# Substitutions at a nanobody interface with DsrE

The starting design was a 114-residue nanobody modelled against the sulfur reduction protein DsrE from Nitrospirota. All structures and changes in binding were predicted by computation, and none was checked by measurement.

Target sequence: MKTLFLISSAPDTTEFRTAYRTAREMHADVCLLQSAVYASRGLDDKGLFVMSDDMHLRGIGNEETTATVIDYNRLVDMLTEADKVIGIF

Starting nanobody: QVQLQESGGGLVQAGGSLRLSCAASGSSIINSVVGWYRQAPGKQREFVAISKNEIKLYAGSVKGRFTISRDNAKNTVYLQMNSLEPEDTAVYYCNVKSKPGNYWGQGTQVTVSA

The two are predicted to dock like this:
Amino acid sequence: MKTLFLISSAPDTTEFRTAYRTAREMHADVCLLQSAVYASRGLDDKGLFVMSDDMHLRGIGNEETTATVIDYNRLVDMLTEADKVIGIF
Amino acid sequence: QVQLQESGGGLVQAGGSLRLSCAASGSSIINSVVGWYRQAPGKQREFVAISKNEIKLYAGSVKGRFTISRDNAKNTVYLQMNSLEPEDTAVYYCNVKSKPGNYWGQGTQVTVSA
């Protein structure tokens, strides 16, 4: 079973911390959206994806993260391939 | 195998509303990723909204103004567009993606006048 977590909560929230920990324990992929993209600066984990548009809107350059920077075409592919999608908004 | 037909576009003044429809035939879209994209003249096609099951995602420029929805019984996807701005002027395309298939509609023109 392939699970994908979508997290949009700010990194300093309980929602973010709990969701991210759970995803890591499950070895699930994580895609960071909206305010969650600020976490991309501090995380160096495999299976971590970050939305380019949300980074751009917040002034975060691609060089500031080791996460895989993706666009919505890639996100749609990931959503299509996932068996389960969990959204933390 | 999936045919998509968009409708509901037209000319509207800024601040107005439109509801786009995308009727799917051939196969059920209930388990598919459905979405709306738009292309303004001279620009690349850009993401507007997507939905899978209960998950709905929107481009930042339309969040709070646009709502994607679907009616599985009618095999139809909708985009409710409120508080329209001239910058929303574009051809809007419906997209349905499943594991074996990726289907696009022909597009419907939306024009928002100042």

Residues were numbered sequentially along each chain, without an antibody scheme. Binder Val33 (CDR1), Phe47 (framework), Ile50 (CDR2), and Lys97 and Lys99 (CDR3) lay along a target helix bearing Tyr72, Val76, Asp77, Leu79 and Thr80. In CDR2, Lys52 hydrogen-bonded to the target backbone at Leu79 and Ala82, while Ile55 and Leu57 met target Phe89. Framework Lys63 hydrogen-bonded to target Gln34. This design served as the first reference, the running best from which each candidate was made.

## Ile30Ser, Ser32Ala and Asn102Asp

For the binder carrying Ile30Ser, Ser32Ala and Asn102Asp, predicted association was on par with the reference, which was retained. The two CDR1 sites and the CDR3 site had no persistent target contact before or after, which probably explained the tolerance.

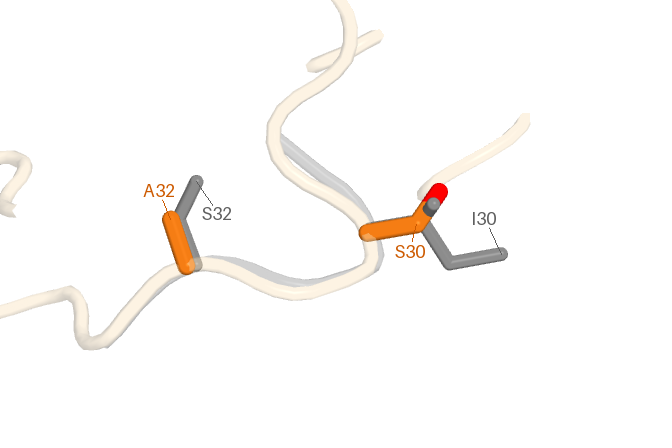
Ile30Ser and Ser32Ala, with old side chains gray and new ones orange; target residues, otherwise blue, were too distant to draw. In every panel, a dashed line is a polar contact in that particular model; only those that persist from model to model count as bonds in the text.

## Tyr58Trp and Lys99Pro

With Tyr58Trp and Lys99Pro, modelled binding deteriorated, and the pair was dropped. In CDR2, Trp58 formed a backbone hydrogen bond with target Tyr72, which the tyrosine had only grazed. Pro99 kept target Thr80 but lost Glu81. Binder Val33 also lost its packing on target Val76 and Leu79, a hydrophobic loss that may have outweighed the new bond.

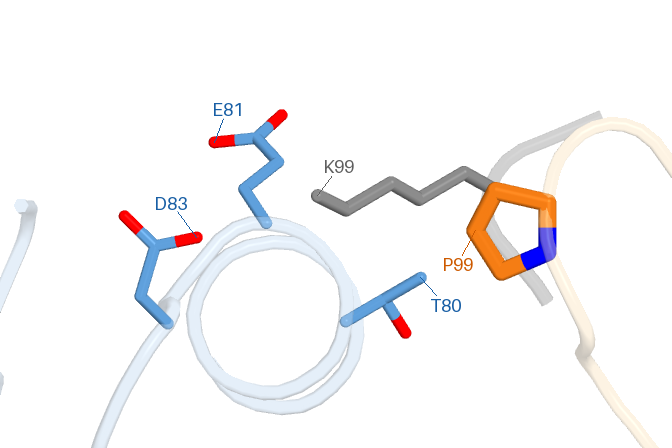
Lys99Pro beside target Thr80, Glu81 and Asp83.

## Lys97Gln

Lys97Gln was predicted to strengthen binding, and this candidate became the reference. The lysine had formed a salt bridge with target Asp77. Glutamine preserved the packing against target Val76 and Thr80 and hydrogen-bonded to both Asp77 and Thr80. A neutral amide can donate and accept hydrogen bonds and costs less to desolvate, which may have suited this polar part of the helix.

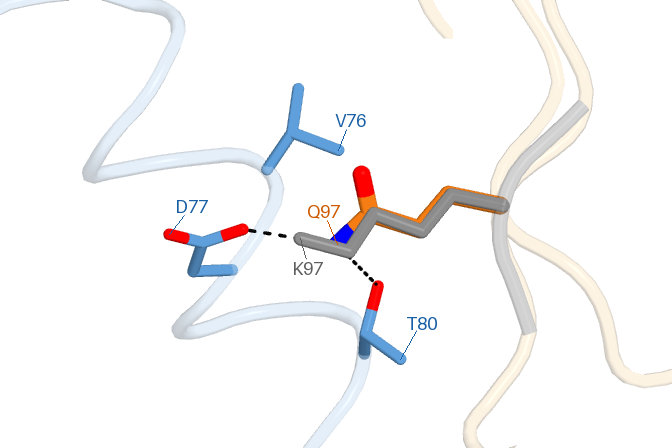
Lys97Gln with target Val76, Asp77 and Thr80.

## Lys52Met, Leu57Val and Tyr58Ala

Under Lys52Met, Leu57Val and Tyr58Ala, computed affinity fell sharply, and the reference stood. Met52 rested on target Leu79 and Val85 but could not replace lysine's hydrogen bonds to the backbone. Val57 kept target Phe89 and added Leu33, while Ala58 made only glancing contact. The missing bonds were a plausible cause, though no substitution was isolated.

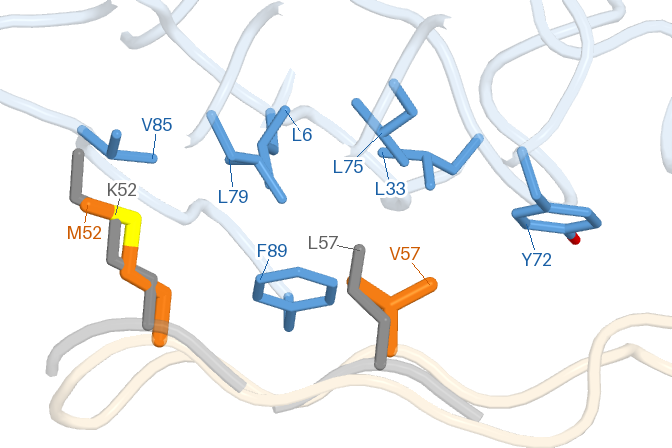
Lys52Met and Leu57Val among target Leu33, Leu79, Val85 and Phe89.

## Val33Thr, Lys52Trp and Leu57Trp

For the candidate carrying Val33Thr, Lys52Trp and Leu57Trp, predicted association was strongly disfavored, and the set was discarded. The binder could not be placed reliably, leaving its contacts unknown. Two bulky indoles, or a hydroxyl facing target Val76 and Leu79, may have been difficult to accommodate.

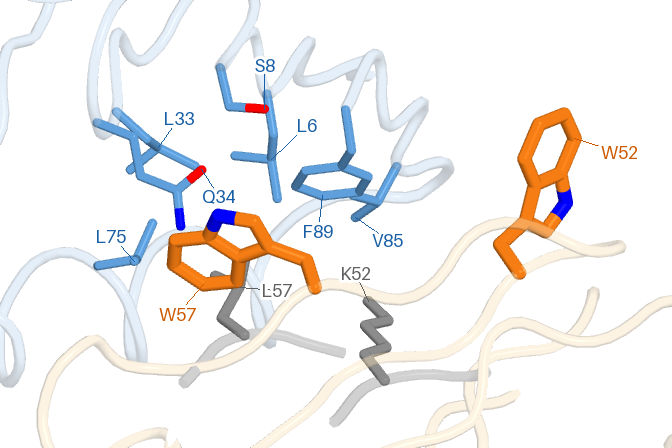
Leu57Trp and Lys52Trp with target Leu33, Val85 and Phe89.

## Leu57Phe

With Leu57Phe, modelled binding deteriorated, so leucine stayed. Leucine had touched target Phe89, whereas the ring also reached target Leu6 and Leu33. This broader hydrophobic contact did not explain the decline.

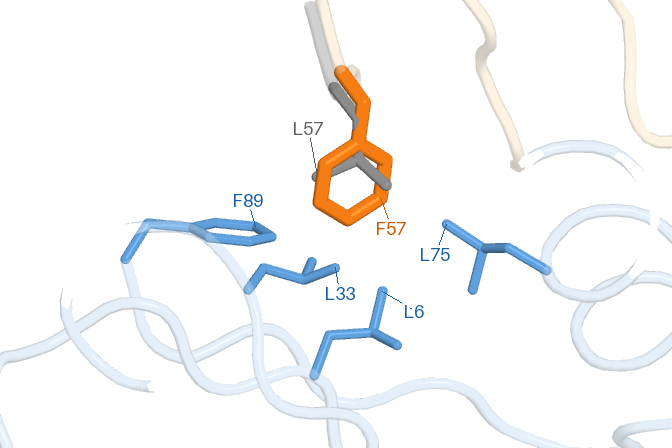
Leu57Phe near target Leu6, Leu33 and Phe89.

## Ile55Val, Leu57Phe and Ser98Thr

Ile55Val, Leu57Phe and Ser98Thr were together predicted to strengthen binding, and all were carried forward. Val55 retained target Val85 and Phe89, and residue 98 in CDR3 still only brushed target Thr80. Phe57 added target Leu33 and Gln34 to leucine's Phe89 contact, and binder Tyr58 gained a backbone hydrogen bond with Gln34. Because phenylalanine alone had been unfavorable, its effect apparently depended on the accompanying substitutions. Perhaps the smaller neighbor at 55 let the ring settle differently.

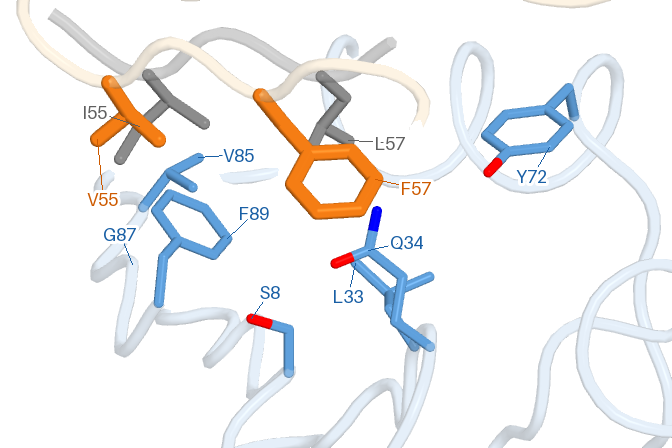
Leu57Phe and Ile55Val with target Leu33, Gln34, Val85 and Phe89.

## Lys99Val

Under Lys99Val, computed affinity went down, and lysine was kept. Its long side chain had lain against target Thr80, which the short, branched valine scarcely reached, suggesting that length mattered here.

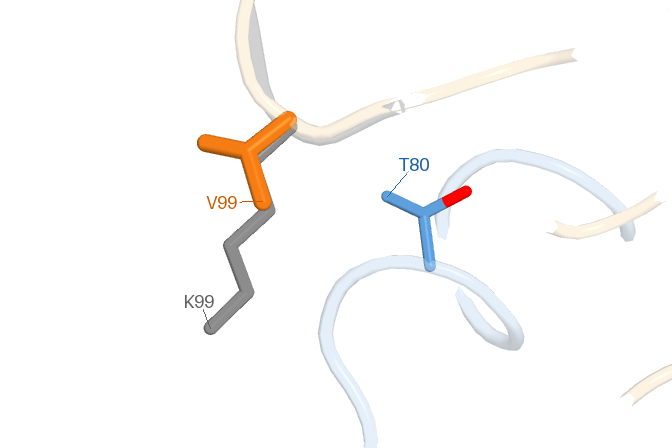
Lys99Val beside target Thr80.

## Ser32Ala and Tyr58His

For the binder carrying Ser32Ala and Tyr58His, predicted association was favored, making it the new reference. Residue 32 still had no lasting target contact, and His58 kept the backbone hydrogen bond with target Gln34. Binder Gln97 lost its packing against target Thr80. The contacts did not account for the gain, and neither substitution could be credited alone.

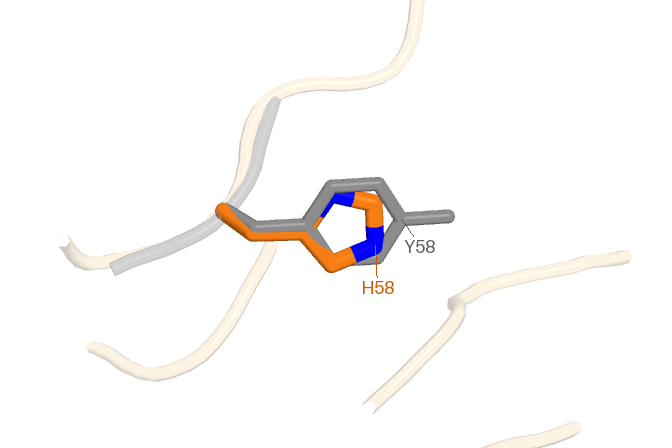
Tyr58His, with no target residue near enough to draw.

## Phe57Leu

With Phe57Leu, modelled binding deteriorated greatly, and phenylalanine remained. Leucine held target Leu33 and Phe89 but lost Gln34, while binder Ile50 gained target Val76. In this background, the aromatic ring appeared to fit the site much better.

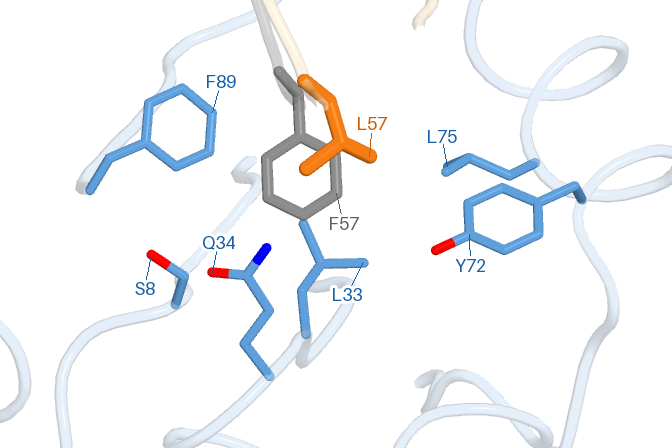
Phe57Leu with target Leu33, Gln34 and Phe89.

## Val55Ile, Phe57Leu and Thr98Ser

Val55Ile, Phe57Leu and Thr98Ser were predicted to weaken binding substantially and were not adopted. Ile55 lost target Val85, Leu57 lost target Gln34, and Ser98 remained marginal. The backbone bond between binder His58 and Gln34 also disappeared. Restoring the original residues at 55 and 98 thus did not rescue leucine.

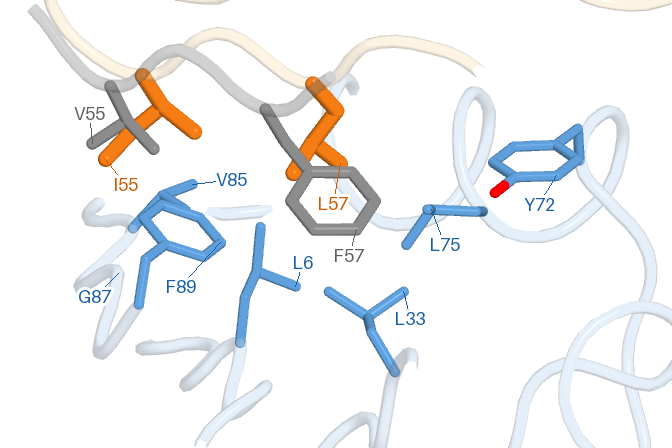
Phe57Leu and Val55Ile near target Leu33, Val85 and Phe89.

## Ile50Val, Lys52Gln and Phe57Ile

Under Ile50Val, Lys52Gln and Phe57Ile, computed affinity dropped steeply, leaving the reference unchanged. The shorter Val50 kept target Leu79 but lost Leu75, and Gln52 bonded to the target backbone at Leu79 but not Ala82. Ile57 exchanged target Gln34 and Phe89 for Ile88. Binder Val55 also moved onto Ile88, suggesting a wider displacement of CDR2.

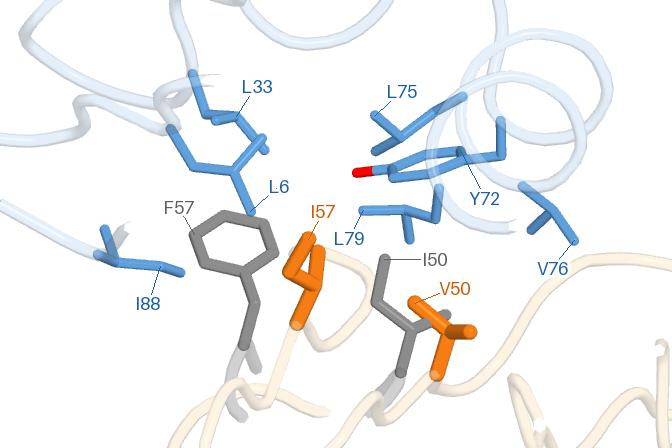
Phe57Ile and Ile50Val among target Leu33, Leu75, Leu79 and Ile88.

## Val55Lys and Phe57Leu

For the candidate carrying Val55Lys and Phe57Leu, predicted association was strongly disfavored, and neither was kept. Lys55 retained target Phe89 but lost Val85, and Leu57 again lost target Gln34. A charge may have suited this hydrophobic surface poorly, but Phe57Leu alone had already carried a large penalty.

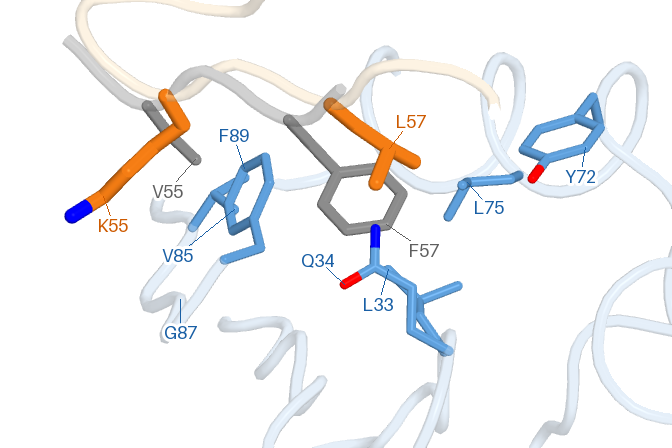
Phe57Leu and Val55Lys with target Gln34, Val85 and Phe89.

## Lys52Ile, Val55Tyr and Lys56Val

With Lys52Ile, Val55Tyr and Lys56Val, modelled binding deteriorated severely, and the reference was retained. No dependable binding geometry emerged. The set removed the amine that had bonded to the target backbone, added bulk beside target Val85 and Phe89, and replaced a peripheral CDR2 lysine. These effects could not be separated.

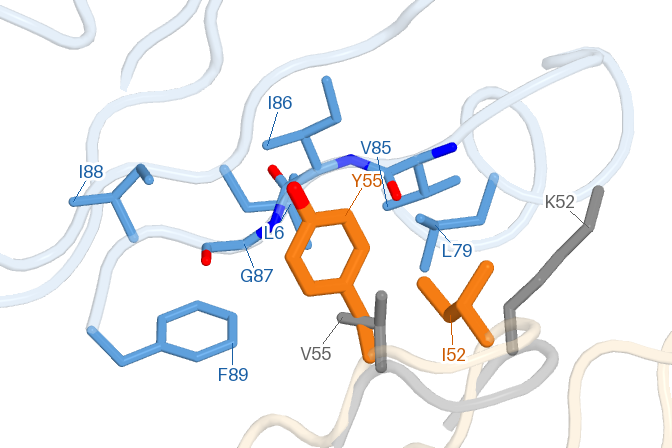
Val55Tyr and Lys52Ile, overlaid on the reference pose, with target Leu79, Val85 and Phe89.

## Phe57Val

Phe57Val was predicted to weaken binding and was set aside. Valine kept only target Leu33, losing Gln34 and Phe89, and binder His58 lost its backbone bond, although binder Lys63 regained a hydrogen bond to Gln34. The penalty was milder than for leucine, so size alone did not explain the preferences here.

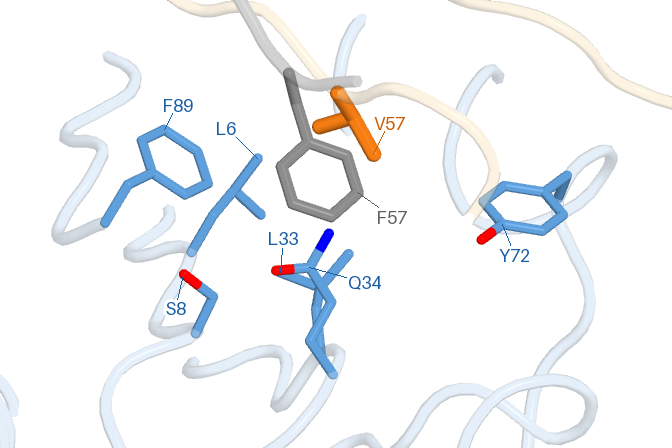
Phe57Val near target Leu33, Gln34 and Phe89.

## Val33Ile

Under Val33Ile, computed affinity fell sharply, and valine was kept. It had nestled against target Val76, Leu79 and Thr80, whereas the isoleucine candidate could not be positioned with confidence. The helix surface may have left no room for an extra carbon.

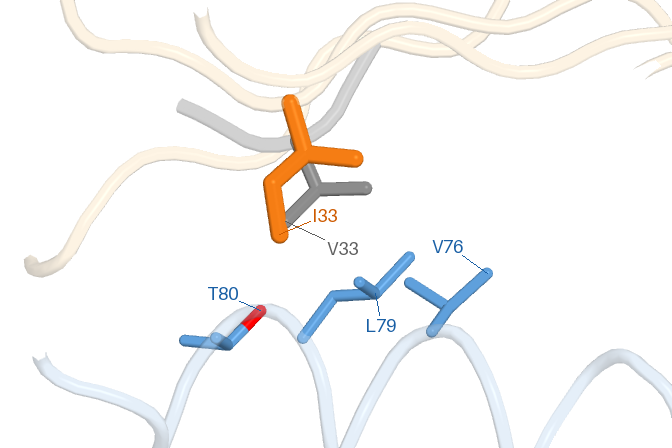
Val33Ile with target Val76, Leu79 and Thr80.

## The final design

The best design was the candidate that added Ser32Ala and Tyr58His to Lys97Gln, Ile55Val, Leu57Phe and Ser98Thr. Its interface was modelled with confidence, and its predicted binding was far better than that of the start.

Final nanobody: QVQLQESGGGLVQAGGSLRLSCAASGSSIINAVVGWYRQAPGKQREFVAISKNEVKFHAGSVKGRFTISRDNAKNTVYLQMNSLEPEDTAVYYCNVQTKPGNYWGQGTQVTVSA

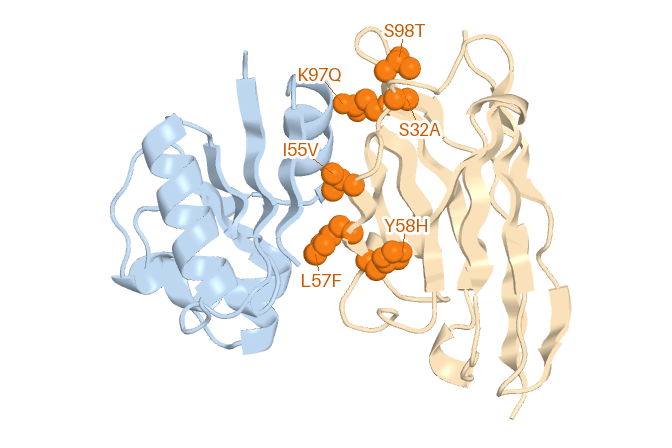
The final complex, with the target pale blue, the binder pale orange and side chains differing from the start as orange spheres.

## What the predictions favored

Along the target helix, the predictions favored a compact valine at binder position 33, a hydrogen-bonding glutamine at 97 and a long lysine at 99. Binder Phe47 and Ile50 supplied further hydrophobic packing. Lys52 appeared to anchor CDR2 to the target backbone, although it was only ever replaced alongside other residues.

Against target Leu33, Gln34, Val85 and Phe89, the favored arrangement was a small hydrophobic Val55, an aromatic Phe57 and a backbone hydrogen bond at 58. The ring was preferred only in designs that also carried Val55 and Thr98. The predictions argued against enlarging residue 33, shortening residue 99, placing an aliphatic side chain at 57 in the final background, and combinations that removed Lys52.